Biochemist: The target is zinc D-Ala-D-Ala carboxypeptidase: MPSQTAHFKAAEWRCKCSRCNKQVAHKMLPKVMEAVEAIRVKAGRPLVLNSAYRCARHPEEAKKAKPGQHNAGTAVDIRVSGGAERLEIIKLGLEFGATGIGVANGFVHLDWRSDTPVAFVY

The binder is a nanobody, starting from: QVQLQESGGGLVQAGGSLRLSCAASGSISSNMFHGWYRQAPGKEREQVAGITSDGNSSYADSVKGRFTISRDNDTVYLQMNSLKPEDTAVYYCAALEVFRAIGRPNSAYWGQGTQVTVSS

Modelled complex:
Amino acid sequence: MPSQTAHFKAAEWRCKCSRCNKQVAHKMLPKVMEAVEAIRVKAGRPLVLNSAYRCARHPEEAKKAKPGQHNAGTAVDIRVSGGAERLEIIKLGLEFGATGIGVANGFVHLDWRSDTPVAFVY
Amino acid sequence: QVQLQESGGGLVQAGGSLRLSCAASGSISSNMFHGWYRQAPGKEREQVAGITSDGNSSYADSVKGRFTISRDNDTVYLQMNSLKPEDTAVYYCAALEVFRAIGRPNSAYWGQGTQVTVSS
């Protein structure tokens, strides 16, 4: 399993909860990591991952009845500022096979879920 | 199924060069991204280079300026110049296949690896 990609160091993929503190190996799917790297390459500028892998003890995961896409290793939240960046990341997510799109004011959630594709708002 | 096979590895002295090749058996219908990864003994696997289907390339900081990824039809290459002992690793080719169809997720394929050994 890869620890990092060319533009995203291992710590950027790791769970940021207080227990893991970006020090515990992540469980991101390699094909998802490749898609995210390709998005970064096509964007042609640095991207910030607000979140990638989340362990089961992550506060957002711990309150769910079943594992979310971040715990499955199939999701990232990419920081955006303003509508143009938001649209850019949505377009690139679709180009590289994202099937779940979540729109927030400050980030776009992309996931590679295997079931019905969805778009949602926070 | 698609299979990837690396070639071109071997033993080389520091400062030398090698060219790795990645050949696919089978047909990849829609390739959006290829990558070269490496894994040194006792270390985690890391991506060193990537290339999109339209030719945009990326490099890890540790190899930038020394390695060049390229593609020629169905073959992806990694030109490795100014090799250092720290570049000693098994090198793996990877391919991401994107279908862009409902219910058809991306597929990733990996080669079995080729050994690169850089002696001082």

Where does it sit?

Structural biologist: Against the target's N-terminal loop and a helical face carrying Lys31, Glu34, Val41, Lys42 and Phe96. Numbering runs sequentially along each chain, without an antibody scheme. All structures and binding effects here are predictions, and experiments might disagree.

Biochemist: In the first trial, does F33Y/F99S outperform the starting design?

Structural biologist: Yes, it is predicted to, and it becomes the reference, our best design so far. In CDR1, Phe33 lies against the target's Glu34, Glu37, Ala38 and Val41, while Tyr33 keeps only Ala38. Binder position 99, in CDR3, has no steady contact either way. The contacts don't explain the gain, and neither mutation can take sole credit.

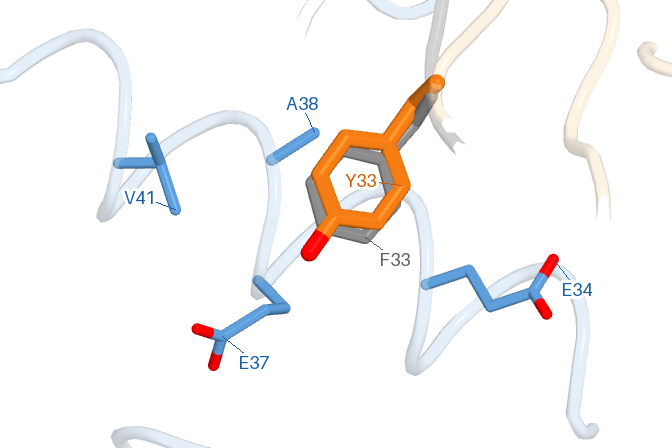
F33Y near Glu34, Glu37, Ala38 and Val41, with the old side chain gray, the new one orange and target residues blue. Dashes in these pictures mark polar contacts in a single prediction; a bond that most other predictions lack is treated as absent in the text.

Biochemist: Is N106V harmful or helpful to the complex?

Structural biologist: Neither; it is modelled as roughly neutral, so the reference stays. In CDR3, Asn106 hydrogen-bonds to the backbone of target Phe96. Valine loses that bond, keeps a backbone bond to target Lys31, and nestles against Lys31, Gly97 and Trp112. Nonpolar packing may offset the loss.

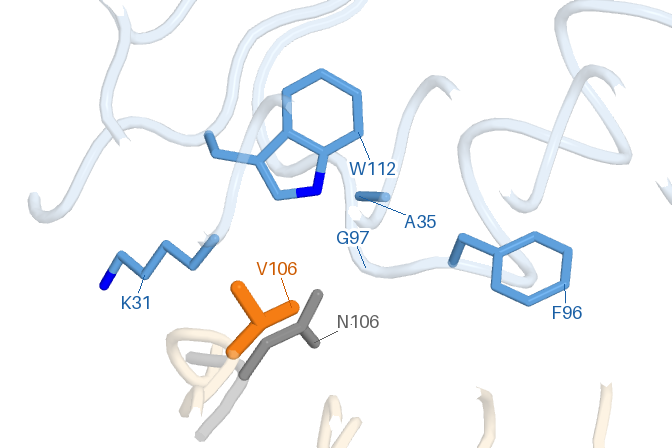
N106V with target Lys31, Phe96, Gly97 and Trp112.

Biochemist: Would you expect D54N/A94N to help the binder engage?

Structural biologist: No, it should hinder engagement. Neutralizing Asp54 in CDR2 removes its salt bridge to target Lys42. In CDR3, Asn94 hydrogen-bonds to target Glu34, which alanine only grazes, but that apparently fails to compensate.

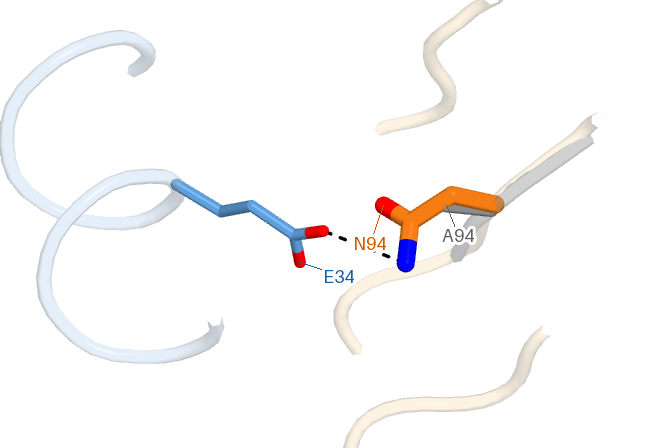
A94N with target Glu34.

Biochemist: Does S58G outperform the reference?

Structural biologist: Yes, its predicted binding is better, and it is carried forward. This CDR2 position gives up a hydrogen bond to target Glu37 and just brushes His7 and Val41, while binder Ala60 gains contact with target Ala6. Removing the side chain may let the surfaces settle closer.

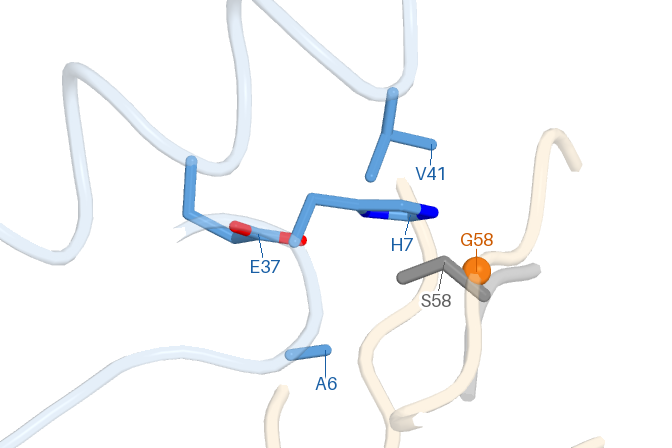
S58G with target Ala6, His7, Glu37 and Val41.

Biochemist: Is T52F/N56E harmful or helpful?

Structural biologist: Harmful, by prediction. In CDR2, Thr52 touches target Val41, and phenylalanine extends that to Ala38, Lys42 and Phe96. Binder Asn56 skims Val41 and Lys42, whereas glutamate rests on the former and forms a salt bridge with the latter. These added contacts look favorable and leave the decline unexplained.

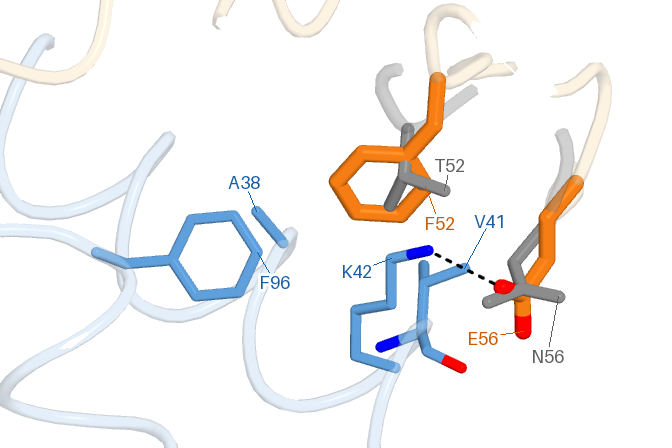
T52F/N56E with target Ala38, Val41, Lys42 and Phe96.

Biochemist: Would you expect L96N/P105W to help?

Structural biologist: No, it should hinder engagement severely. Leu96 in CDR3 sits against target Lys31, Glu34 and Ala35; asparagine trades that for a hydrogen bond to Glu34. Binder Trp105 leans on Lys31 and Ala35, where proline hardly reaches Lys31, and Asn106 loses its bond to target Phe96. Losing leucine's nonpolar fit is a plausible cause, though the bulky tryptophan could contribute.

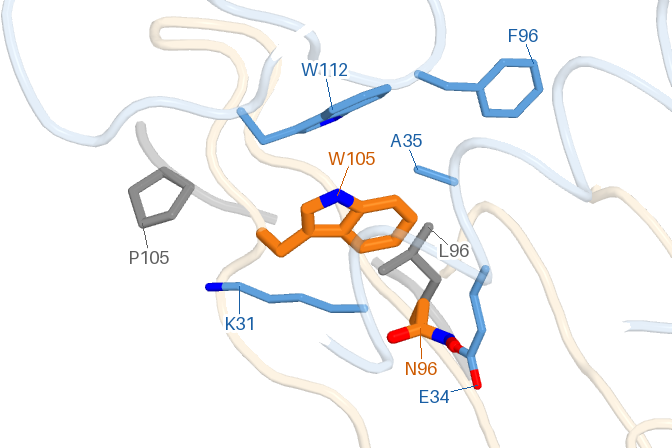
L96N/P105W with target Lys31, Glu34, Ala35 and Phe96.

Biochemist: Does Y59F/L96F outperform the reference?

Structural biologist: No, it is predicted to underperform badly. CDR2 position 59 stays in marginal contact with target Ala6 and His7. The new ring at binder position 96 keeps leucine's partners and also reaches the target's Phe96, but binder Asn106 again loses its bond there. The ring may crowd the loop.

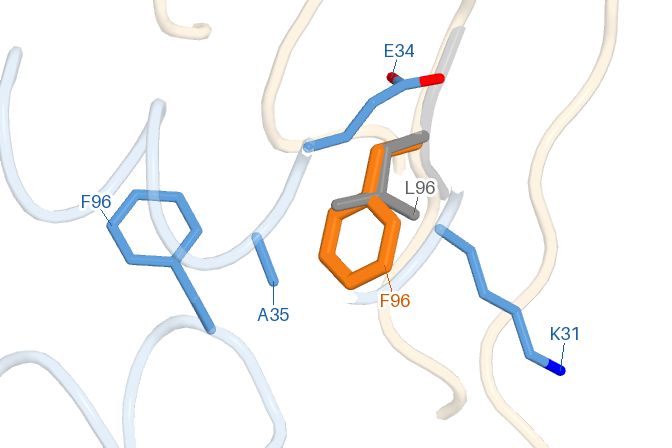
L96F with target Lys31, Glu34, Ala35 and Phe96.

Biochemist: Does I102V/N106H harm or help the complex?

Structural biologist: It harms the modelled complex. Shortening Ile102 in CDR3 removes its contact with target Pro117. His106 bonds to the backbone of target Lys31 and touches Trp112, but drops the bond to Phe96, and binder Leu96 loses contact with Lys31. Either mutation could be responsible.

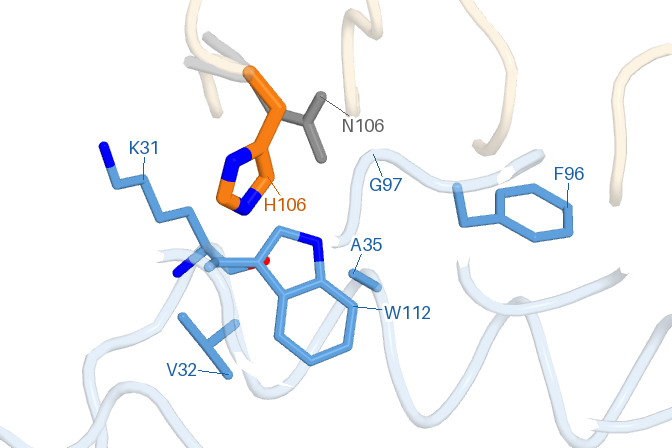
N106H with target Lys31, Phe96 and Trp112.

Biochemist: Should N56V/N106R help engagement?

Structural biologist: No, I expect it to hinder greatly. Binder Val56 makes firmer contact with target Val41, while Thr52 loses its own. Arg106 keeps the backbone bond to target Lys31 and meets Gly97, without bonding to Phe96. Since valine at 106 loses that bond harmlessly, arginine's size or charge, or the change at 56, seems a likelier cause.

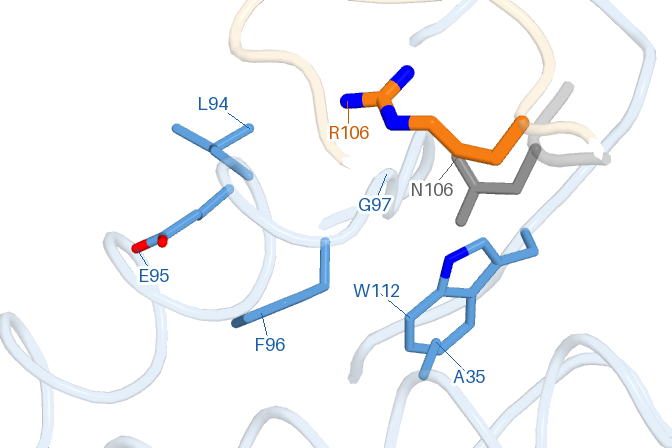
N106R with target Glu95, Phe96, Gly97 and Trp112.

Biochemist: Does D54Y/V98M bind better than the reference?

Structural biologist: No, its computed binding is far worse. Tyr54 exchanges the salt bridge with target Lys42 for glancing contact with Lys42 and Glu95. In CDR3, Met98 rests on target Phe96 as valine does, while framework Gln47 loses its backbone bond to target Gln4. This again suggests Asp54's charge matters, though neither trial isolates it.

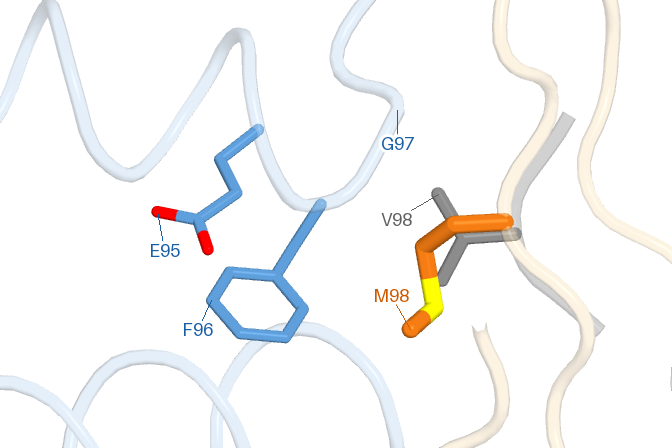
V98M with target Glu95, Phe96 and Gly97.

Biochemist: Is G58W/A94K helpful or harmful?

Structural biologist: Very harmful, in the prediction. In the reference, Gly58 lies just within reach of target His7 and Val41, and Ala94 of Glu34. The variant cannot be placed reliably, so its contacts are unknown. The larger side chains may simply lack room.

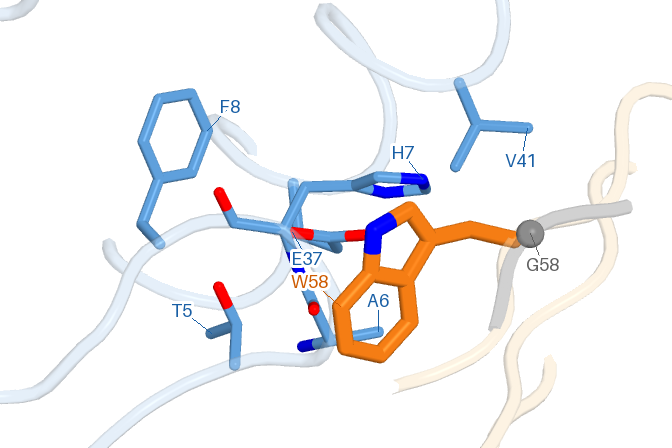
G58W laid onto the reference pose, with target Ala6, His7, Glu37 and Val41.

Biochemist: Would you expect S57Y/G58Q to help?

Structural biologist: No, it should strongly hinder engagement. Ser57 in CDR2 only skirts target Val41, and the variant again has no dependable placement. Both trials that enlarge binder Gly58 are consistent with a tight space there, although each carries another mutation.

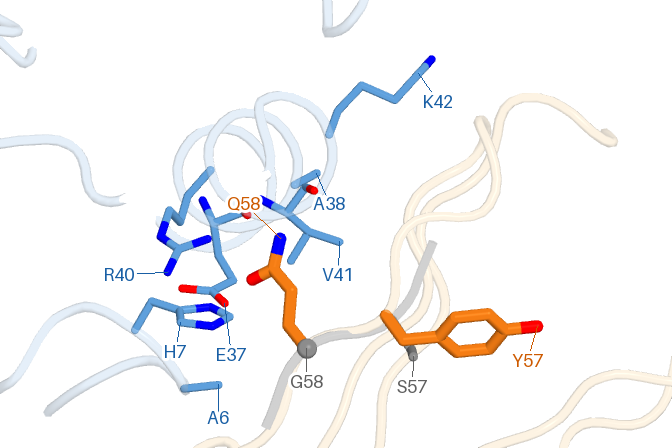
S57Y/G58Q laid onto the reference pose, with target His7, Glu37, Arg40 and Val41.

Biochemist: Does L96F alone outperform the reference?

Structural biologist: No, it is predicted to fall far short. Leucine's fit against target Lys31, Glu34 and Ala35 gives way to an uncertain binding arrangement. This mutation is thus damaging without Y59F, suggesting that shape matters here as well as hydrophobicity.

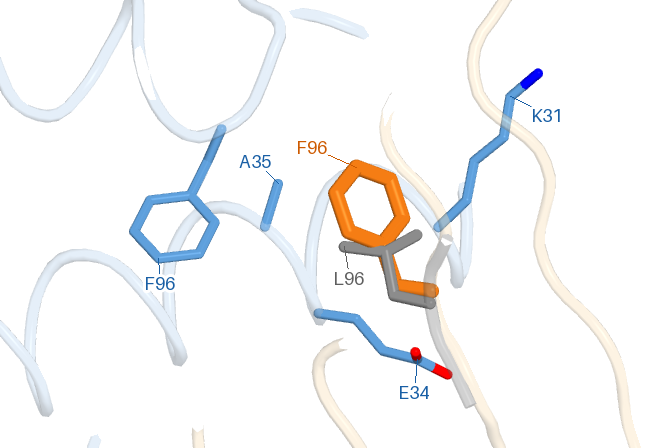
L96F with target Lys31, Glu34, Ala35 and Phe96.

Biochemist: Is N56S harmful or helpful?

Structural biologist: Neither; predicted binding is about the same, and the reference stands. Serine, like asparagine, only brushes target Val41 and Lys42, so this polar swap probably has little to disturb.

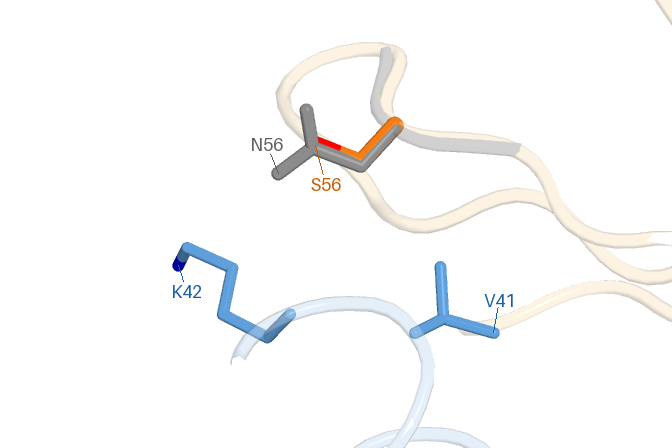
N56S with target Val41 and Lys42.

Biochemist: Would you expect P105G/A108D to help?

Structural biologist: Yes, it should help, and it becomes the reference. In CDR3, Gly105 loses proline's faint contact with target Lys31, while Asp108 presses against Lys31 and Glu34, which alanine scarcely reaches. Framework Arg45 gains a backbone hydrogen bond to target Ser3. Aspartate may suit the positive Lys31 despite the like charge of nearby Glu34, or glycine may relax the loop; the effects aren't separated.

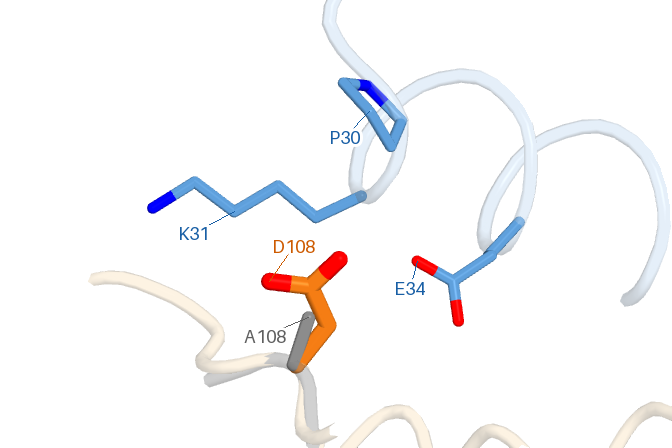
A108D with target Pro30, Lys31 and Glu34.

Biochemist: Which design is best overall?

Structural biologist: The one carrying F33Y/S58G/F99S/P105G/A108D, predicted to bind far better than the start, with a confidently modelled interface: QVQLQESGGGLVQAGGSLRLSCAASGSISSNMYHGWYRQAPGKEREQVAGITSDGNSGYADSVKGRFTISRDNDTVYLQMNSLKPEDTAVYYCAALEVSRAIGRGNSDYWGQGTQVTVSS

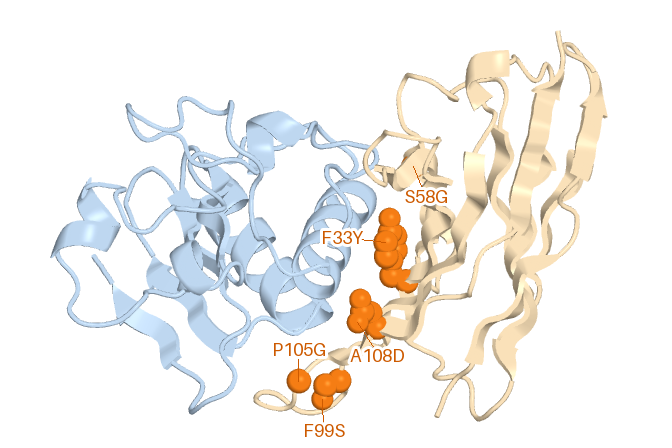
The final complex, with the target pale blue, the binder pale orange and side chains that differ from the start as orange spheres.

Biochemist: What does this target want from a binder?

Structural biologist: The predictions favor leucine at binder position 96 against the target's Lys31, Glu34 and Ala35, glycine at 58, and probably aspartate at 54 to pair with target Lys42. Binder Thr52 and Val98 cover target Val41 and Phe96, while framework Tyr37, Trp110 and residues 44 to 47 hold the target's N-terminal loop. Binder position 106 accepts asparagine or valine. Tyr33 with Ser99, and Gly105 with Asp108, are favored as pairs.

They argue against phenylalanine at binder position 96 and, less certainly because the mutations come paired, against a polar residue there, bulk at 58 or 106, and losing the charge at 54. Extra contacts alone do not ensure better predicted binding on this surface.